Q: The target is a bacterial DNA-binding protein: MVDVGKQIDYWRTGGDEDFAAAESLLEKDHLRHSLFFMHLAIEKMLKAHVTRQTRDVPPRIHNLIRLAEIAKLKLDEERKEFLREFGAYQLEGRYPDFVQVPVESGLARDEMSRAGEMLIWLKKQL

The starting nanobody, numbered sequentially along its chain, is: QVQLQESGGGLVQPGGSLRLSCAASGSSVRSSVVGWYRQAPGKQREPVAISYAPGRTSYAEPVKGRFTISRDNAQNKVYLQMNSLKPEDTAVYYCWLFDLDAERQSWGQGTQVTVSS

Predicted structure:
Amino acid sequence: MVDVGKQIDYWRTGGDEDFAAAESLLEKDHLRHSLFFMHLAIEKMLKAHVTRQTRDVPPRIHNLIRLAEIAKLKLDEERKEFLREFGAYQLEGRYPDFVQVPVESGLARDEMSRAGEMLIWLKKQL
Amino acid sequence: QVQLQESGGGLVQPGGSLRLSCAASGSSVRSSVVGWYRQAPGKQREPVAISYAPGRTSYAEPVKGRFTISRDNAQNKVYLQMNSLKPEDTAVYYCWLFDLDAERQSWGQGTQVTVSS
């Protein structure tokens, strides 16, 4: 038996905590890890939507578009493109064999702004 | 099923330019992270340039300002423009793709770049 309300709160709160971690990492110039936590925050917020829609535990996947589809979110093309692009940042922390080049601070700061706006929107849709 | 085919390598003098091309099939460049890696003899393969999305690129320090990664999503191709080439750029260059939908990486077979006078 799934307590849907508690599960939604679990994912939503986890998303907020990961976004706060991304902000702290950005301030300390840990740019790759900041990008990963931005991705993880969005993933968890989408899993909150999946839980609301399906009334069950979300699948163990990291594909943001697929999670949005399972959640039956209505996304315009701009938001779909955002989720597609942000899926790239899962690489920064999920694949230890991924050999990385340095990330520029300007890129990470631009992405923080975009992720923050998307998270605000996702929370309003809950 | 995913195939990455590089072309454009060769012998070039120091200071010269080359443009590498990578044709992808079985995966979409548009929904993938793409990049170029290189491996010099006796050394580990190292990243050169990564494109997370259009306009979202990162470069290894030795190539910043000299190399430019780009993509053509309509033709499903990835490019590496290499300018001001140096002997230390001599390596086999590999196209790399991570399919975000399949969550799988793929490598090309490589193209040799030799920078020598």

A: All structures and binding outcomes here are computational estimates, and none has been measured.

Q: What happens with L to P at position 100 and E to D at 103, both in CDR3?

A: The variant is predicted to bind worse. Binder L100 rests against target G87 and A88, and its backbone hydrogen-bonds to target N63. Proline, which has no amide hydrogen, loses that bond and only grazes the site. This probably outweighs the new hydrogen bond from D103 to target Y95.

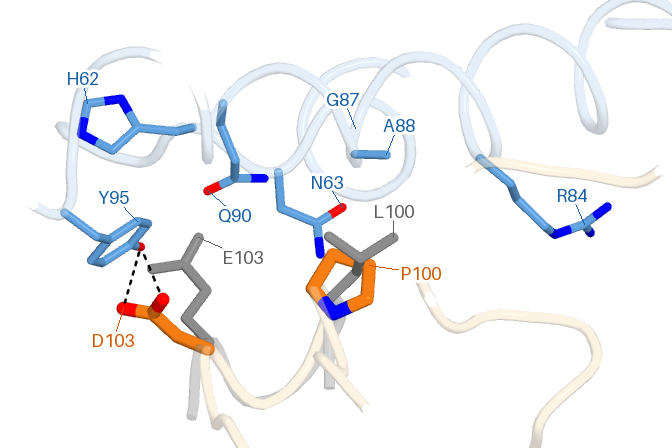
L100P and E103D near target N63, G87, A88 and Y95, with old side chains gray, new ones orange and target residues blue. In every panel, a dashed line is a polar contact in that particular model; the description keeps to bonds found in a majority of the models.

Q: What about V to L at 33 in CDR1, S to D at 58 in CDR2, and F to K at 98?

A: Computed binding drops sharply, and no reliable complex emerges. In the reference, V33 meets target A88 and L91, S58 meets V101, and binder F98 meets L91 and Y95. Putting charges against these largely nonpolar surfaces may be costly, as may enlarging V33.

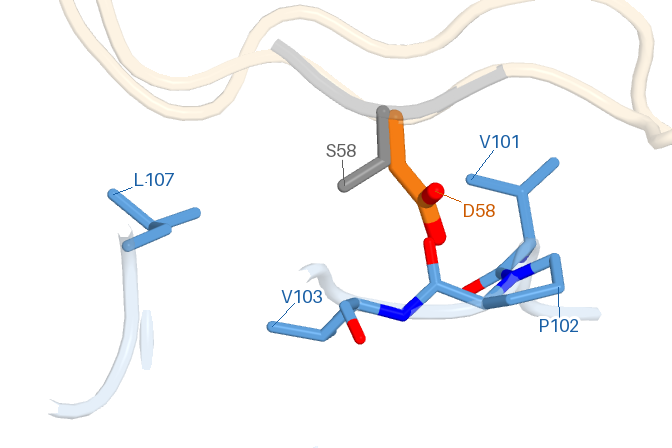
S58D laid onto the reference pose, near target V101, P102, V103 and L107.

Q: And Y to R at 52 with G to S at 55, both in CDR2?

A: The calculation favors this variant, which becomes the reference. Arginine keeps the tyrosine's contacts with target A88 and Y89, and replaces its hydrogen bond to E92 with a salt bridge. A long side chain ending in a positive charge suits a nonpolar patch beside an acid. S55 has no stable contact, so R52 is the likelier cause.

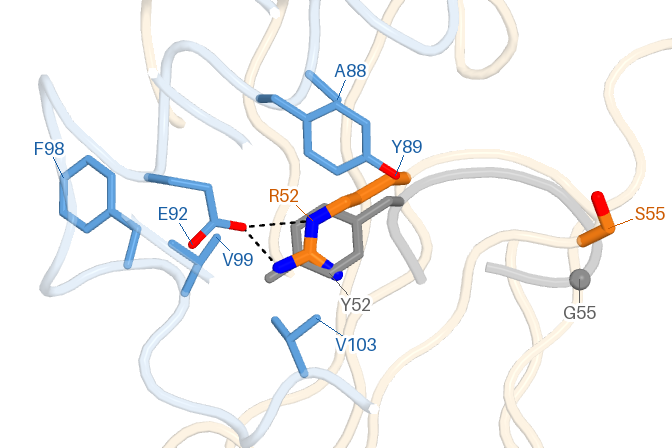
Y52R and G55S with target A88, Y89 and E92.

Q: How do I to T at 50, S to K at 58 and D to N at 101 fare?

A: They are strongly disfavored. The smaller, polar T50 loses the isoleucine's contact with target V101. K58 forms a salt bridge with target E92 while R52 loses its own, suggesting that the two compete. Binder N101 keeps the aspartate's hydrogen bond to target N63.

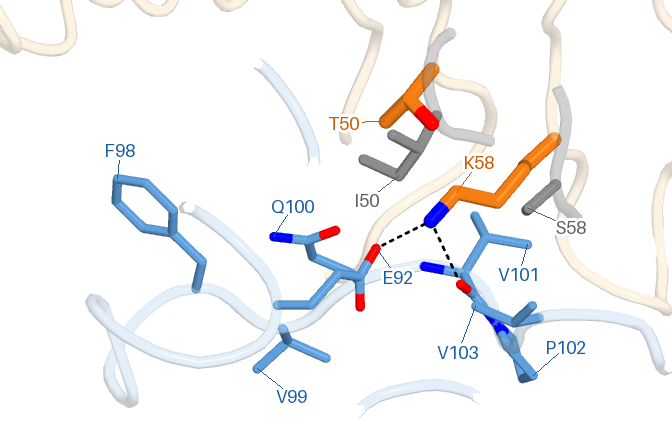
S58K and I50T around target E92 and V101.

Q: What of S to Q at 58 with F to W at 98?

A: This pair is inferior by the score. Q58 keeps target V101 and adds L107. W98 still lies against target L91 and Y95 but loses the target's F98. The larger ring may fit less well, though the contacts give no clear explanation.

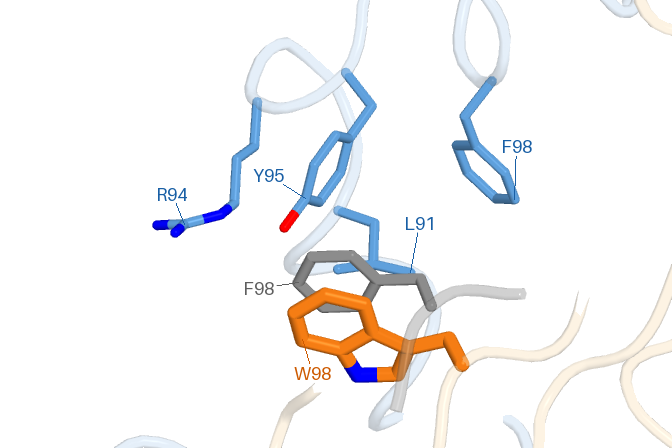
F98W beside target L91, Y95 and F98.

Q: What about F to Y at 98 with E to D at 103?

A: Computed binding goes up, and both substitutions are carried forward. Y98 keeps the ring against target L91 and Y95, though not the target's F98, while D103 remains peripheral, like the glutamate. Elsewhere, binder I50 gains target F98, and R52 gains a hydrogen bond to the backbone of target V101. The benefit may come from this resettling.

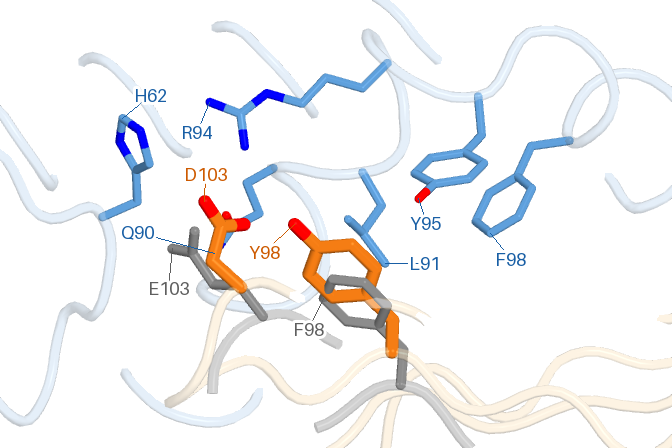
F98Y and E103D near target H62, Q90, L91 and Y95.

Q: And V to I at 33 with A to P at 53?

A: The variant is predicted to bind far worse, and the model cannot place it with confidence. In the reference, V33 sits against target A88 and L91, and A53 brushes E85. Isoleucine may crowd the first site, or proline may distort CDR2.

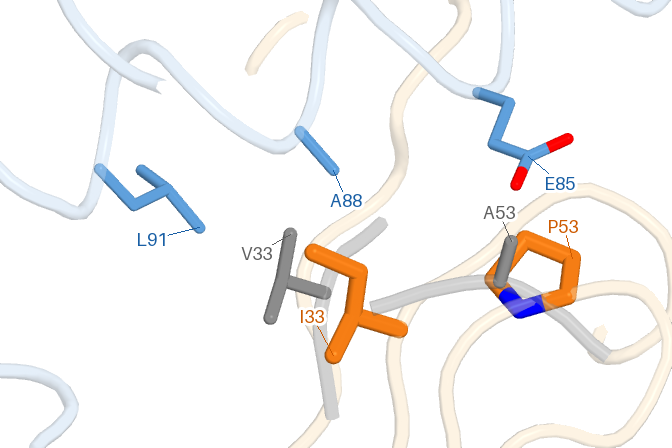
V33I and A53P with target E85, A88 and L91.

Q: What does R back to Y at 52 do alongside L to F at 100?

A: It is predicted to be highly deleterious. Y52 contacts target E85 and A88 but lacks the arginine's bonds to E92 and the V101 backbone. F100 keeps target G87 and A88, trades Q90 for R84, and bonds to N63 through its backbone. The binder shifts and V33 loses its contacts, perhaps because the bulkier ring displaces it.

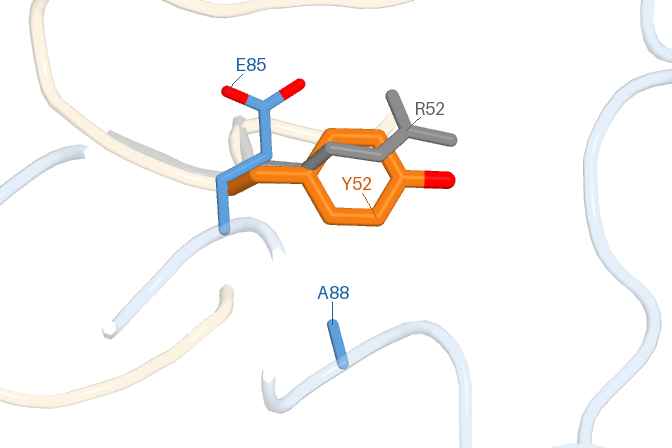
R52Y near target E85 and A88, with the old binder laid onto the new pose.

Q: How about L to D at 100 and D to G at 101?

A: Computed binding falls steeply, leaving no dependable pose. Aspartate is a poor substitute for leucine against target G87, A88 and Q90, and glycine has no side chain to hydrogen-bond to target N63. Either could loosen the hold of CDR3.

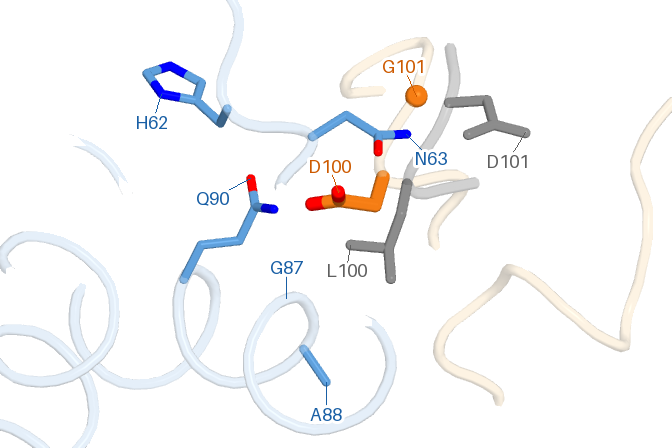
L100D and D101G laid onto the reference pose, near target N63, G87, A88 and Q90.

Q: What about Y to F at 98, A to S at 102 and D to E at 103?

A: The calculation disfavors them. Positions 98 and 103 revert, and position 102 has no lasting contact either way. Binder F98 regains the target's F98, but I50 loses it, and R52 loses its bond to the target V101 backbone. Undoing the earlier resettling may be the cost.

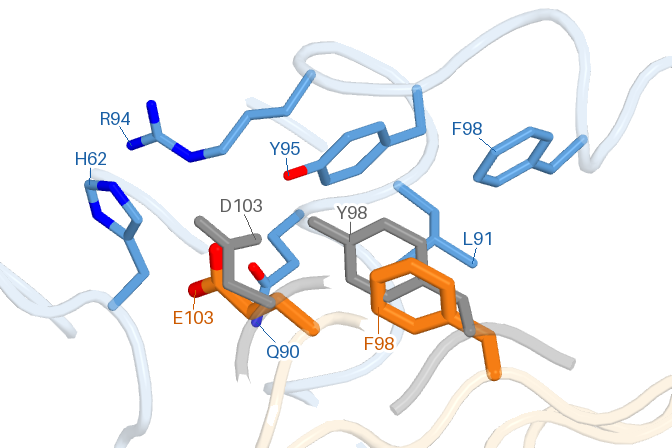
Y98F and D103E near target H62, Q90, L91 and Y95.

Q: And I to L at 50 with Q to I at 105, in CDR3?

A: The variant is far inferior by the score. L50 keeps target V101 but loses F98. I105 touches target Y95 and F98, yet cannot make the glutamine's hydrogen bond to Y95. Added nonpolar contact seems not to compensate, and R52 also loses its backbone bond to target V101.

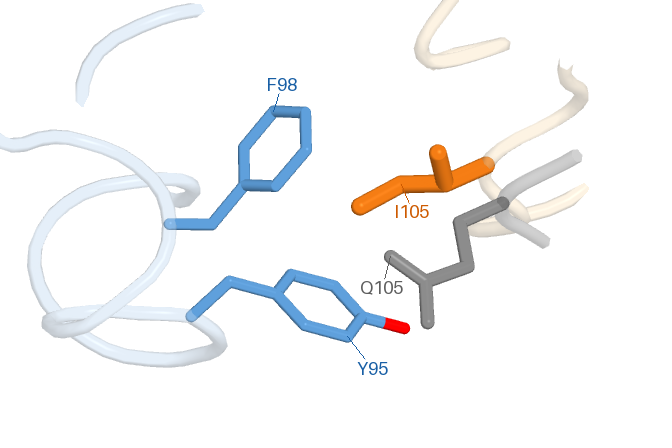
Q105I beside target Y95 and F98.

Q: What follows from I to R at 50, R to L at 52 and R to Q at 56?

A: Predicted binding is much worse, with no credible arrangement of the two chains. Position 50 brings a charge to a site facing target F98 and V101. The other substitutions remove the charges that pair R52 with target E92, and R56 with E85 and E111. CDR2 probably no longer complements this acidic surface.

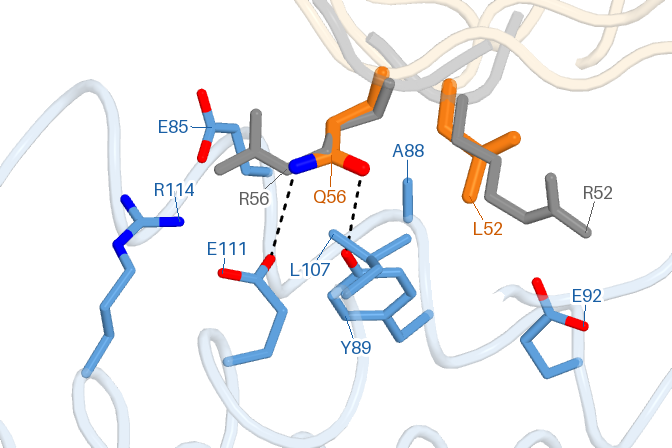
R56Q and R52L with target E85, E92, E111 and R114.

Q: What about A to V at 53, R to K at 56 and D to M at 101?

A: They are heavily disfavored. V53 makes fuller contact with target E85, but K56 loses the salt bridges to E85 and E111 while staying near the positive R114. Lysine may lack the reach and broad tip that let arginine span these acids. Binder M101 also gives up the hydrogen bond to target N63.

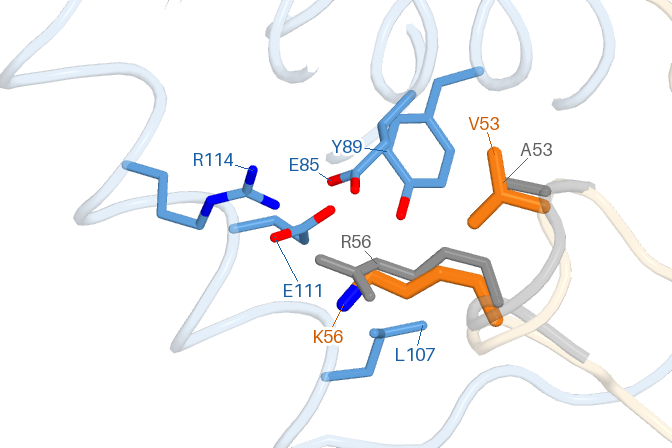
R56K and A53V among target E85, L107, E111 and R114.

Q: And S to L at 58 with Y to F at 98?

A: Computed binding goes down greatly. L58 touches target V101 but loses the serine's hydrogen bond to its backbone, and binder I50 loses target F98 and V101. The ring at 98 keeps target L91 and Y95, so crowding by leucine is the likelier problem.

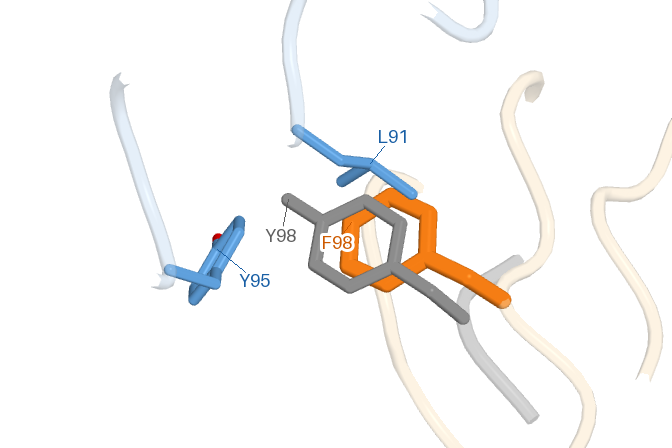
Y98F against target L91 and Y95.

Q: How does R to F at 52 fare with Y to F at 98?

A: It is predicted to bind much worse. F52 lies against target A88, Y89 and V101, but can form neither the E92 salt bridge nor the bond to the V101 backbone. Position 98 keeps its partners, which suggests that nonpolar contact cannot replace the arginine's polar bonds.

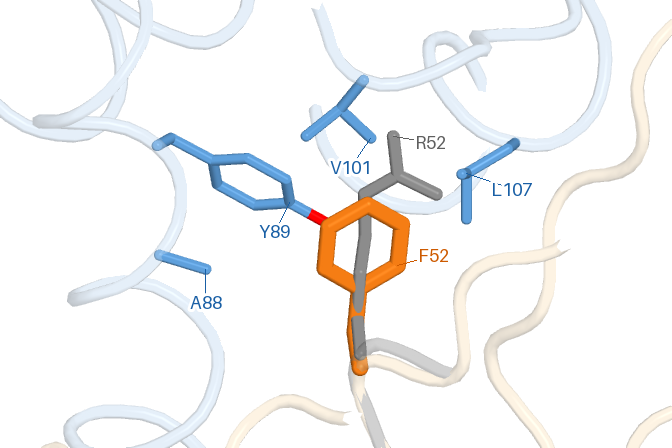
R52F near target A88, Y89 and V101, with the old binder laid onto the new pose.

Q: What of V to I at 33 with Y to I at 59, in CDR2?

A: The pair is predicted to be strongly deleterious, and its placement is uncertain. Y59 only skims target Q100, V101 and P102. Every enlargement of V33 so far has coincided with an unreliable pose, hinting at little room beside target A88 and L91, though none comes alone.

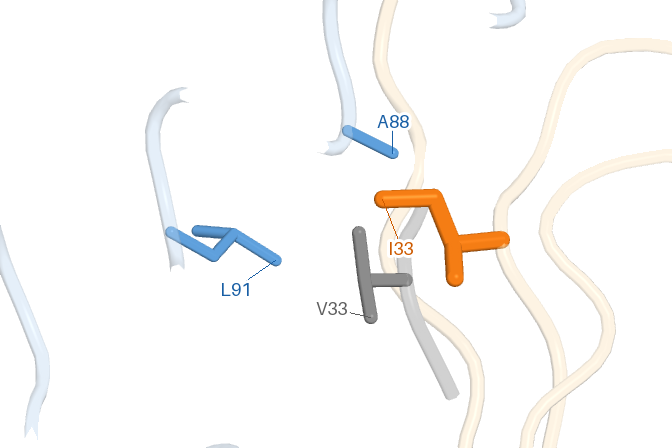
V33I beside target A88 and L91.

Q: What about Y to F at 98, A to S at 102 and Q to E at 105?

A: This variant is superior by the score and becomes the reference. Binder F98 keeps target L91 and Y95, S102 makes no persistent contact, and E105 retains the hydrogen bond to Y95 while losing some surface contact. The first two substitutions were disfavored alongside D to E at 103, which points to E105, the retained D103, or both. A carboxylate may accept the tyrosine's hydrogen bond more strongly, but the contacts do not settle it.

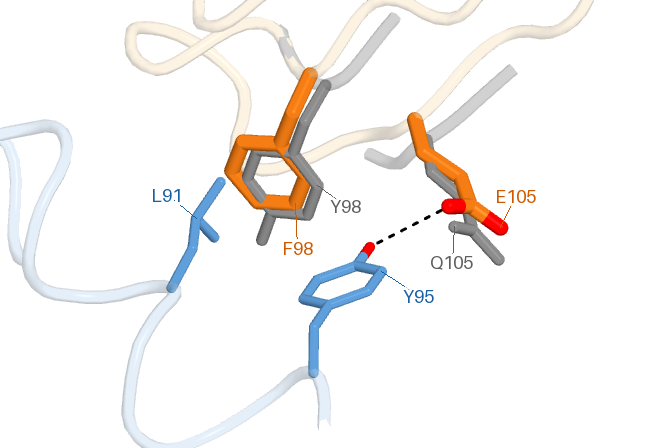
Y98F and Q105E with target L91 and Y95.

Q: And R to G at 52, S to N at 55 and Y to F at 59?

A: Computed binding goes down. G52 merely grazes target A88, giving up the arginine's other contacts, and R56 loses its salt bridges to target E85 and E111. Positions 55 and 59 stay marginal, so the missing arginine is the probable cause.

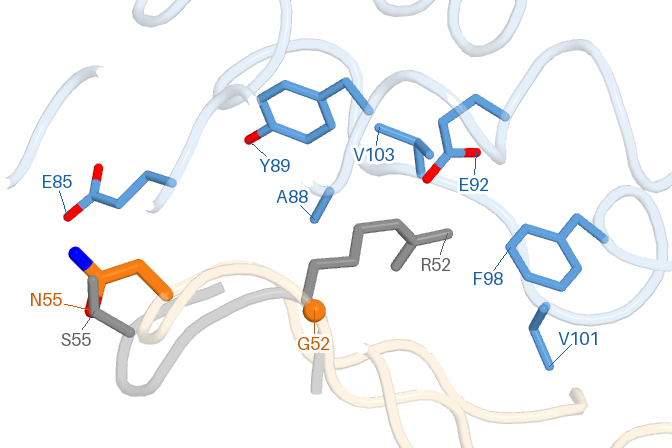
R52G and S55N near target E85, A88, Y89 and E92.

Q: Which design is best overall?

A: The standing reference, predicted to bind far better than the start, with a confidently modelled interface. It carries Y to R at 52, G to S at 55, A to S at 102, E to D at 103 and Q to E at 105: QVQLQESGGGLVQPGGSLRLSCAASGSSVRSSVVGWYRQAPGKQREPVAISRAPSRTSYAEPVKGRFTISRDNAQNKVYLQMNSLKPEDTAVYYCWLFDLDSDRESWGQGTQVTVSS

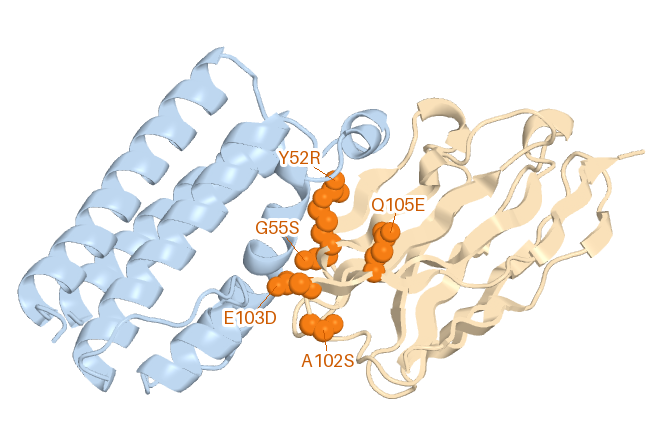
The final complex, with the target pale blue, the binder pale orange and side chains that differ from the start as orange spheres.

Q: What does this target want from a binder?

A: The predictions favor arginines at binder positions 52 and 56, facing the target's acidic E92, E85 and E111. They favor closely fitted nonpolar side chains: V33 against target A88 and L91, I50 against target F98 and V101, F or Y at 98 against L91 and Y95, and L100 against G87 and A88. Hydrogen bonds complete the interface, from a small S58 to the target V101 backbone, from binder D101 and the L100 backbone to target N63, and from E105 to target Y95.

The calculations disfavor variants that replace either arginine, enlarge positions 33 or 58, put charges on the nonpolar patches, introduce proline at 53 or 100, or remove those hydrogen bonds. Since the substitutions come in groups, each single-position preference remains an inference.